# Side-chain swaps in a minibinder against a RelE/ParE family toxin

The target was a RelE/ParE family toxin, or possibly one domain of it, from a type II toxin-antitoxin system of Alphaproteobacteria. Its site combined an exposed strand edge with a helical surface bearing both hydrophobic and charged side chains.

Target sequence: MKRTVRLTQTARRDLLRLEDFLAEKSPEAANRAMNALSGALLSLGEHAERGRPAQEPGLRQINVPFGNSGYVIRYRIGPSAVVVTRVKHARER

Starting 64-residue minibinder: EDEDEDEDEDEDSESLVAFYLRLRRKVRKGLRKARRTGRRPSRYVRRLARLLPFFREFFEEALQ

Computed backbone of the complex, before any changes:
């Protein structure tokens, strides 16, 4: 494995909030969304440099498609780690 | 017990492995308490238990 994936406290809280919101509407949708998010998080260990630059300097992001919208994972690449700072519902462009 | 975590930016990051292990410990503790008291596990514990499978792969891959 190339880089360790780490989660900030904010990112951990984001994941819980997203799961809770989805589970209230549809437990099955929450399950599928969490599968997509966990797979994307895992991929950052090997493929973090594929993300696009975020608005903040030094941060990158990837989109995780889901249904008609999706999620954004925002992170920073370090020498040996990828630090995930936010997981958000995608905003419309 | 709910401390002022909102003031911590992203200083205390933890690996996916550590996160999984922490979640697992909280779930195990909550389930043991539920058995002892005869009550259902809390909603928080039940939510954490549903999350564990999604993060187990990180533990397995990071371990080896």
């Amino acid at each position: 494995m190339k880089r360790t994936v780490r989660l900030t406290q904010t990112a951990r809280r984001d994941l819980l909030r997203l799961e809770d919101f989805l589970a209230e509407k549809s437990p099955e949708a929450a399950n599928r969304a969490m599968n997509a998010l966990s797979g994307a998080l895992l991929s950052l260990g090997e493929h973090a440099e594929r993300g696009r630059p975020a608005q903040e300097p030094g941060l990158r992001q990837i989109n995780v498609p889901f249904g008609n919208s999706g999620y954004v994972i925002r992170y920073r690449i370090g020498p040996s780690a990828v630090v995930v700072t936010r997981v958000k519902h995608a905003r419309e462009r | 017990e709910d401390e002022d975590e909102d003031e911590d930016e992203d200083e205390d990051s933890e690996s996916l492995v550590a996160f999984y292990l922490r979640l697992r410990r909280k779930v195990r503790k909550g389930l043991r308490k539920a058995r002892r008291t005869g009550r259902r596990p809390s909603r928080y514990v039940r939510r954490l238990a549903r999350l564990l499978p999604f993060f187990r792969e990180f533990f397995e891959e990071a371990l080896q």

All structures and outcomes described here came from computation, and none from experiment.

In the starting model, the backbones of binder Glu14 and Leu16 paired with the target strand at Leu7 and Val5. Phe19, in the binder's first helix, rested on target Leu7 and Arg12, while the second helix ran from target Asp20 across Leu16 and Met34 to Leu42.

## S13D/F19Y

The swaps S13D/F19Y were predicted to be harmless, and the starting design was retained. In the binder's loop, Asp13 formed a salt bridge with target Arg6, while Tyr19 covered target Leu7 and Arg12 as phenylalanine had. Binder Leu51 lost contact with target Met34, perhaps offsetting any gain.

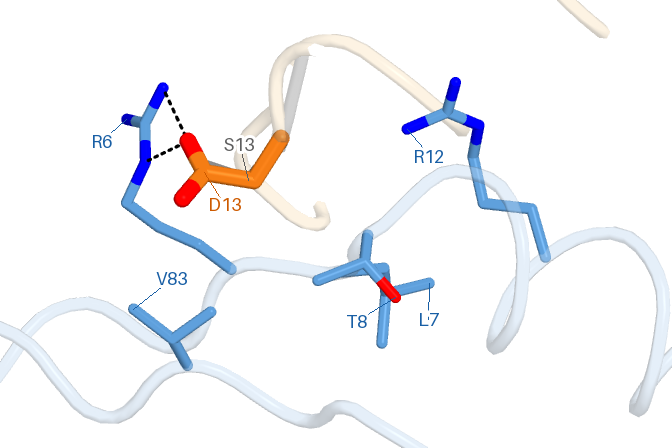
S13D near target Arg6, Thr8 and Val83, with the old side chain gray, the new one orange and target residues blue. Here and below, any dashes link polar atoms that lie close in one sampled model; the discussion ignores those that don't recur across predictions.

## E14W/E61V

Computed binding stayed about level with E14W/E61V, which was not kept. Binder Trp14 gave up the salt bridge to target Arg12 but still lay against it and preserved the strand pairing, suggesting that the bridge was dispensable. Binder Val61 touched target Leu42, as glutamate had.

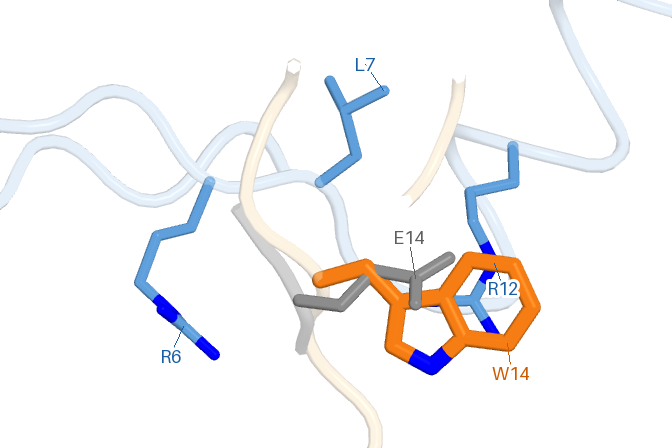
E14W beside target Arg6, Leu7 and Arg12.

## D12G/L48K

The D12G/L48K design was a poorer predicted binder and could not be placed reliably on the target. Binder Asp12 had only grazed the surface, whereas Leu48 had rested on target Leu16. Putting a charge into that hydrophobic contact was the likelier cause.

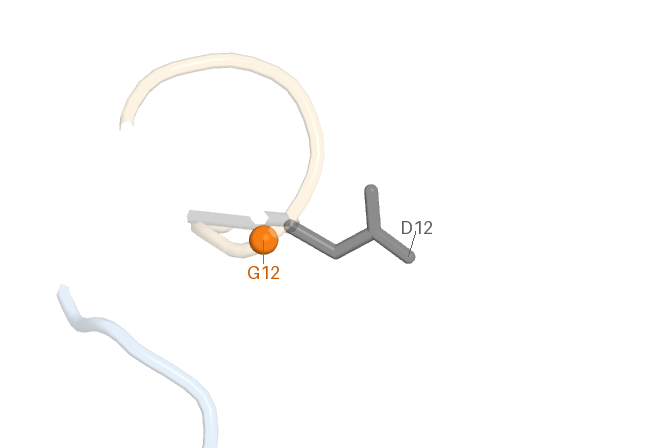
D12G, with no target residue near enough to draw.

## E5T/D12Y

E5T/D12Y made little difference to predicted binding and was set aside. Binder Thr5 lost the glutamate's salt bridge to target Arg13, while Tyr12 gained a backbone hydrogen bond to target Arg12. These loop changes may have cancelled, or both may have mattered little.

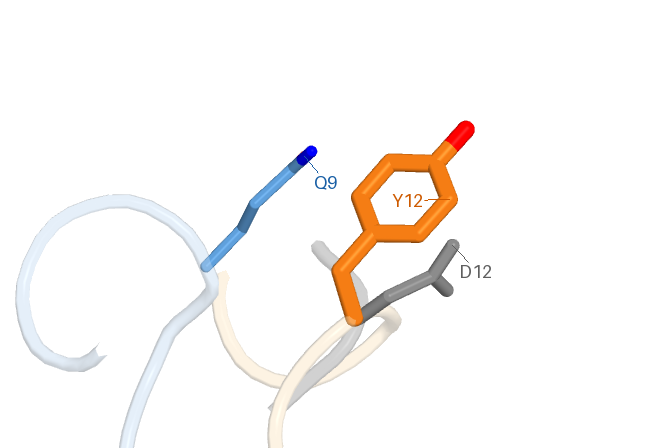
D12Y beside target Gln9.

## E5K/R50Y

Computed binding fell sharply with E5K/R50Y, and no dependable complex emerged. Binder Lys5 reversed a charge that had paired with target Arg13, and Tyr50 removed a positive charge near target Glu19. Either could have spoiled the electrostatic match.

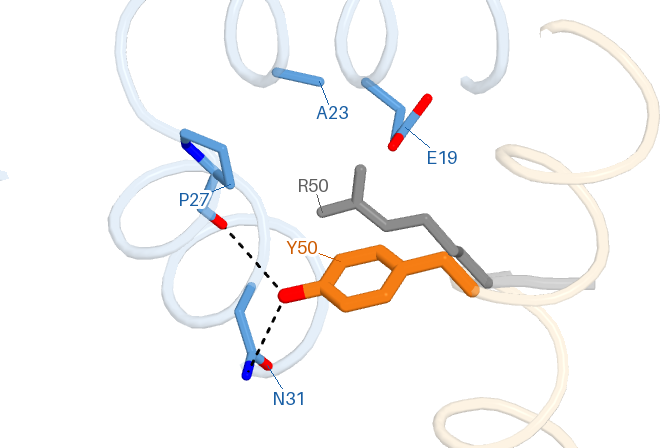
R50Y near target Glu19, Ala23, Pro27 and Asn31.

## R47T/F55M

R47T/F55M was predicted to be very harmful. The swaps removed binder Arg47, the salt-bridge partner of target Asp20, and the Phe55 ring that had lain on target Met34. With the binder's placement uncertain, the loss could not be traced to either.

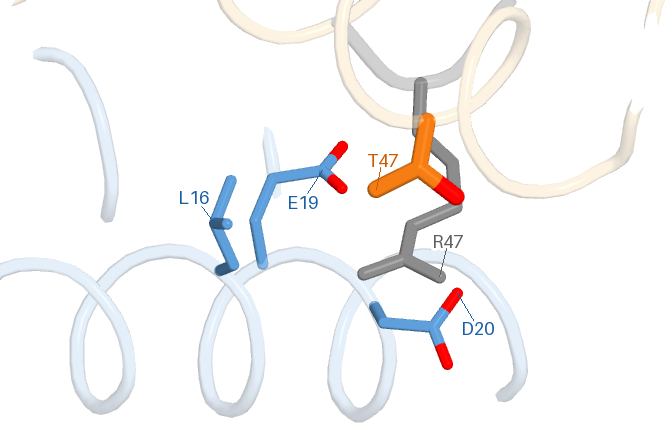
R47T near target Leu16, Glu19 and Asp20.

## D12G/E14I

Computed binding went up with D12G/E14I, which became the best design so far. Binder Ile14 kept the backbone pairing with target Leu7 and leaned on Arg12 without a salt bridge, while binder Gly12 remained peripheral. A β-branched residue may have suited the strand-like backbone, but the contacts showed no clear reason for the gain.

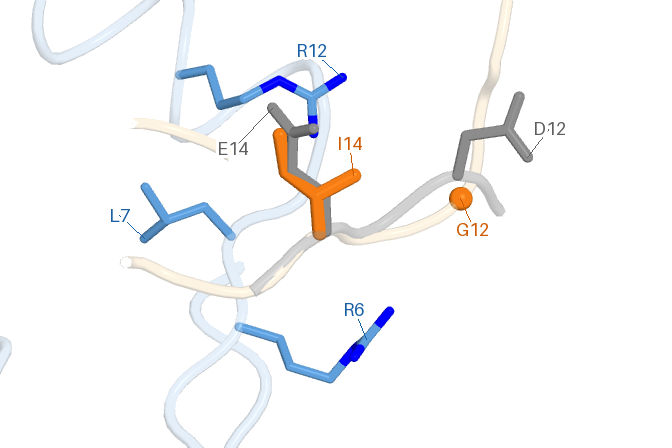
E14I and D12G with target Arg6, Leu7 and Arg12.

## D10G/F55M

D10G/F55M gave a much poorer predicted binder. Binder Phe55, which now lay against target Leu41, became a methionine that only brushed Ser38. Gly10 shed merely marginal loop contacts, so losing the binder's aromatic ring seemed the more plausible cause.

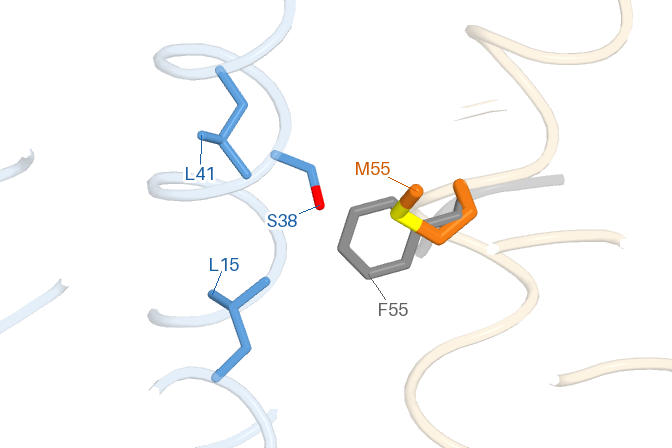
F55M near target Leu15, Ser38 and Leu41.

## F19L/R22L

Predicted binding dropped steeply with F19L/R22L, leaving no trustworthy bound arrangement. Binder Leu22 removed a positive charge close to target Arg12, which should in principle have eased repulsion. Binder Leu19, however, may have been too small to replace a ring spanning target Leu7 and Arg12.

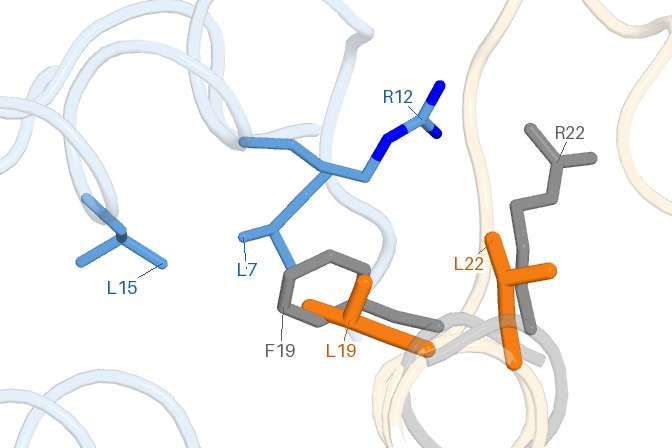
F19L and R22L with target Leu7, Arg12 and Leu15.

## D10G/R47T/F54A

The triple swap D10G/R47T/F54A was predicted to be helpful and was carried forward. Binder Thr47 exchanged the salt bridge with target Asp20 for a hydrogen bond and met target Leu16. Binder Ala54 still touched target Met34 and Asn35, while Gly10 had no lasting partner.

Binder Phe19, Tyr44 and Arg50 also gained contacts with target Leu15, Leu16 and Ala23, respectively. Smaller side chains may have let the second helix settle closer, although no single swap could be credited.

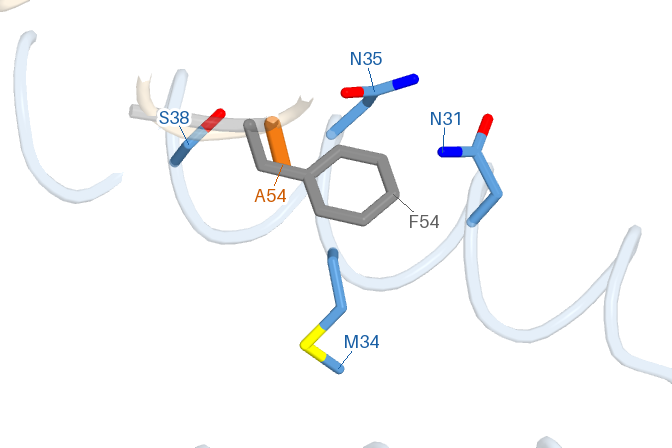
F54A facing target Asn31, Met34, Asn35 and Ser38.

## F55M/F58D

With F55M/F58D, computed binding fell far below that of the best design so far. Binder Asp58 hydrogen-bonded to target Ser38 and the Gly39 backbone, but Met55 no longer reached target Leu41. The polar bonds apparently could not repay the loss of two rings and the cost of a charge beside target Leu42.

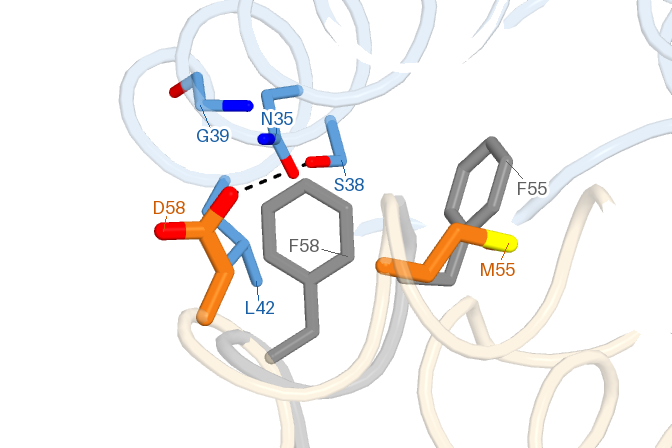
F58D and F55M near target Asn35, Ser38, Gly39 and Leu42, with the old binder superimposed on the new pose.

## D8Q/R50D

D8Q/R50D was predicted to be harmful. Binder Arg50 had formed salt bridges with target Glu19 and Asp20, whereas aspartate set a like charge beside Glu19, probably repelling it. Binder Gln8 also lacked the earlier backbone hydrogen bond to target Gln9.

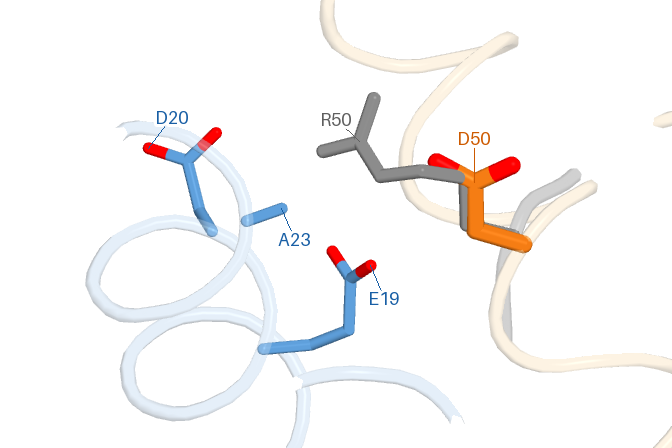
R50D near target Glu19, Asp20 and Ala23.

## S15G/R50K

The S15G/R50K design was a far poorer predicted binder. Binder Lys50 still touched target Glu19 but lost both salt bridges and the Ala23 contact, suggesting that charge alone could not replace arginine's broad guanidinium group. Gly15 may also have loosened the binder backbone beside the target strand.

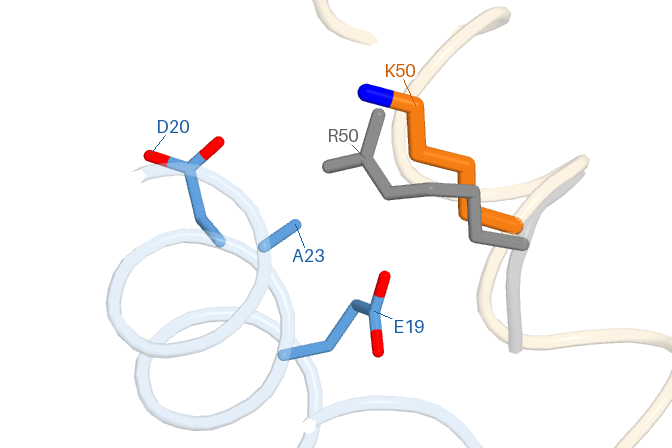
R50K beside target Glu19, Asp20 and Ala23.

## E7D/F19M/E61R

Computed binding went down greatly with E7D/F19M/E61R, and the binder's position became uncertain. Binder Glu7 and Glu61 had made little or no contact, whereas Phe19 had nestled among target Leu7, Arg12 and Leu15. Replacing that ring with flexible methionine was the leading suspect.

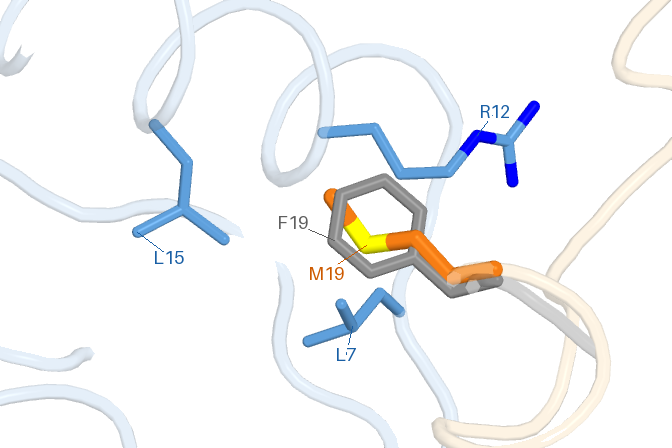
F19M among target Leu7, Arg12 and Leu15.

## S15D/F58D

S15D/F58D was predicted to be strongly harmful and yielded no reliable complex. Binder Ser15 had only skimmed the target strand, but Phe58 had covered target Ser38 and Leu42. A carboxylate again seemed ill suited to that partly hydrophobic patch.

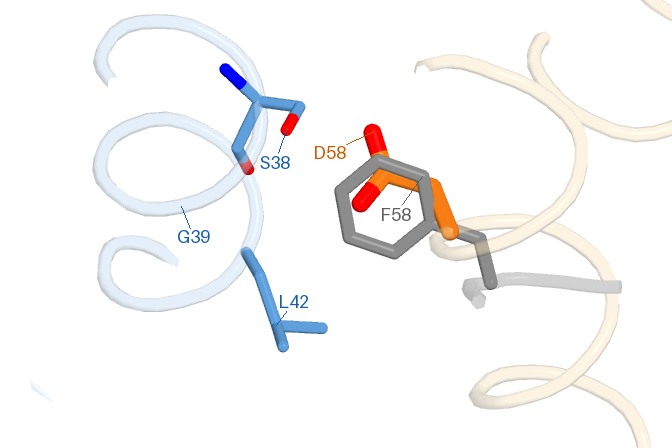
F58D near target Ser38, Gly39 and Leu42, with the variant superimposed on the earlier design's pose.

## R50M/F58L

A much poorer predicted binder resulted from R50M/F58L. Binder Met50 lay along target Glu19, Ala23 and Pro27 but could form no salt bridges, and Leu58 kept target Leu42 while losing Ser38. Hydrophobic contact alone seemed insufficient at one or both positions.

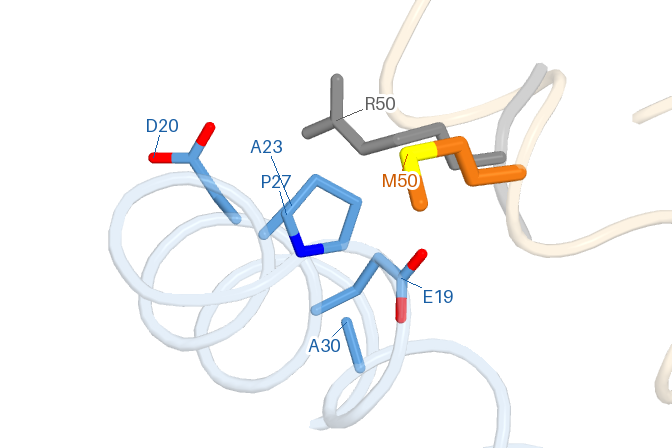
R50M near target Glu19, Asp20, Ala23 and Pro27.

## S13D/P53A

S13D/P53A gave a better predicted binder, which became the best design so far. Binder Asp13 kept the backbone hydrogen bond to target Arg6 and settled against Arg6 and Thr8. Binder Ala53 scarcely reached the target, but neighbouring Ala54 gained contact with target Asn31 and moved its backbone hydrogen bond from Ser38 to Asn35. Removing proline may have regularized the helix, a reading consistent with the neutral S13D/F19Y design, though P53A was never tested alone.

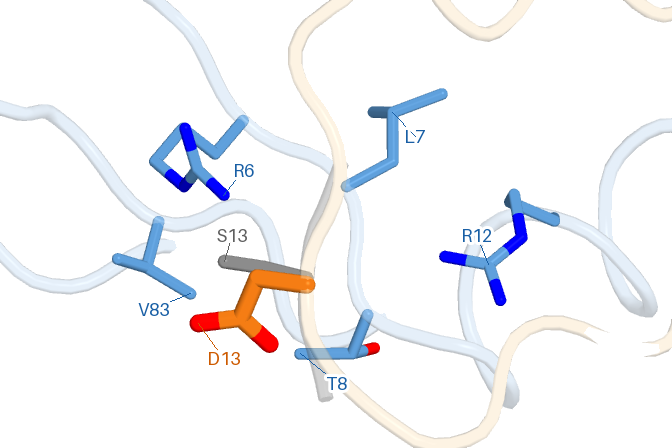
S13D beside target Arg6, Thr8 and Val83.

## F55M/A62V

F55M/A62V was predicted to be harmless but was not adopted. Binder Met55 lost the ring's contacts with target Met34 and Leu41, and Val62 found no stable partner. Binder Arg43 and Leu51 lost contacts too. The interface did not explain why methionine was tolerated this time.

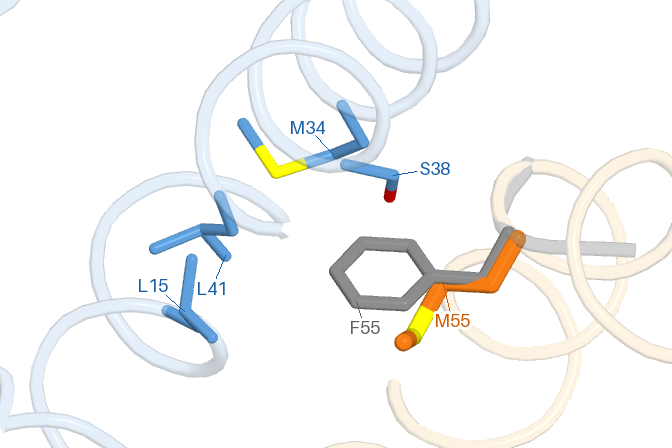
F55M near target Leu15, Met34, Ser38 and Leu41.

## L48A/L51H

Computed binding went down sharply with L48A/L51H. Binder Ala48 no longer reached target Leu16. Binder His51 retained the leucine's partners and hydrogen-bonded to the backbone of target Leu15, but a polar ring beside target Leu16 and Met34 may have been costly to bury.

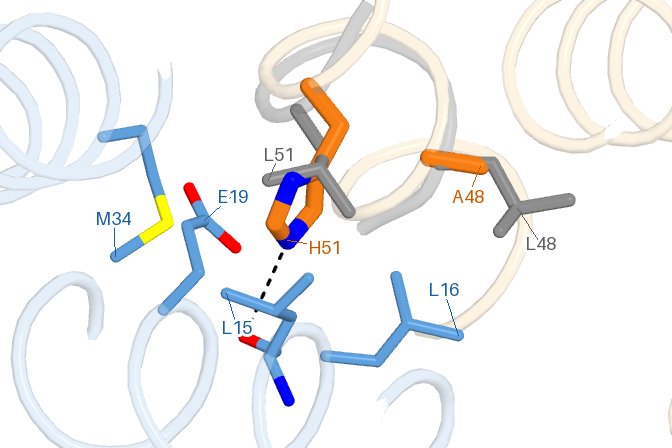
L51H and L48A with target Leu15, Leu16, Glu19 and Met34.

## D10G/D12G/S13D/E14I/R47T/P53A/F54A

The best design overall combined these seven swaps and was a far better predicted binder than the start.

Final sequence: EDEDEDEDEGEGDISLVAFYLRLRRKVRKGLRKARRTGRRPSRYVRTLARLLAAFREFFEEALQ

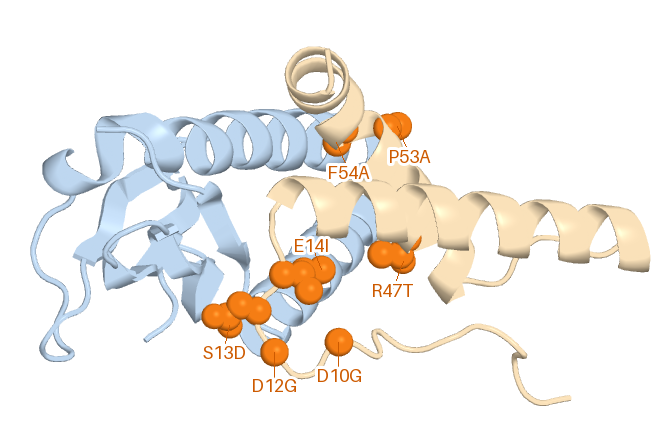
The final complex, with the target pale blue, the binder pale orange and side chains that differ from the start as orange spheres.

The predictions favored a binder that paired with the target strand through the backbone of positions 14 and 16, with an aromatic ring at 19 over target Leu7 and Arg12. Position 14 needed no charge, and the preferred loop held Gly10, Gly12, Asp13 and Ile14.

Along the binder's second helix, they favored leucines at 48 and 51 against target Leu16, arginine at 50 against target Glu19 and Asp20, and phenylalanine at 58 over target Ser38 and Leu42. Phenylalanine was also the safer choice at binder position 55, where methionine was tolerated in only one setting. Small residues at 47 and 54, and alanine in place of proline at 53, accompanied predicted gains.

Because swaps always came together, these preferences remained inferences. The predictions argued against charged or polar residues at binder positions 48, 51 and 58, against removing the rings at 19 and 58, and against replacing Arg50, even with lysine.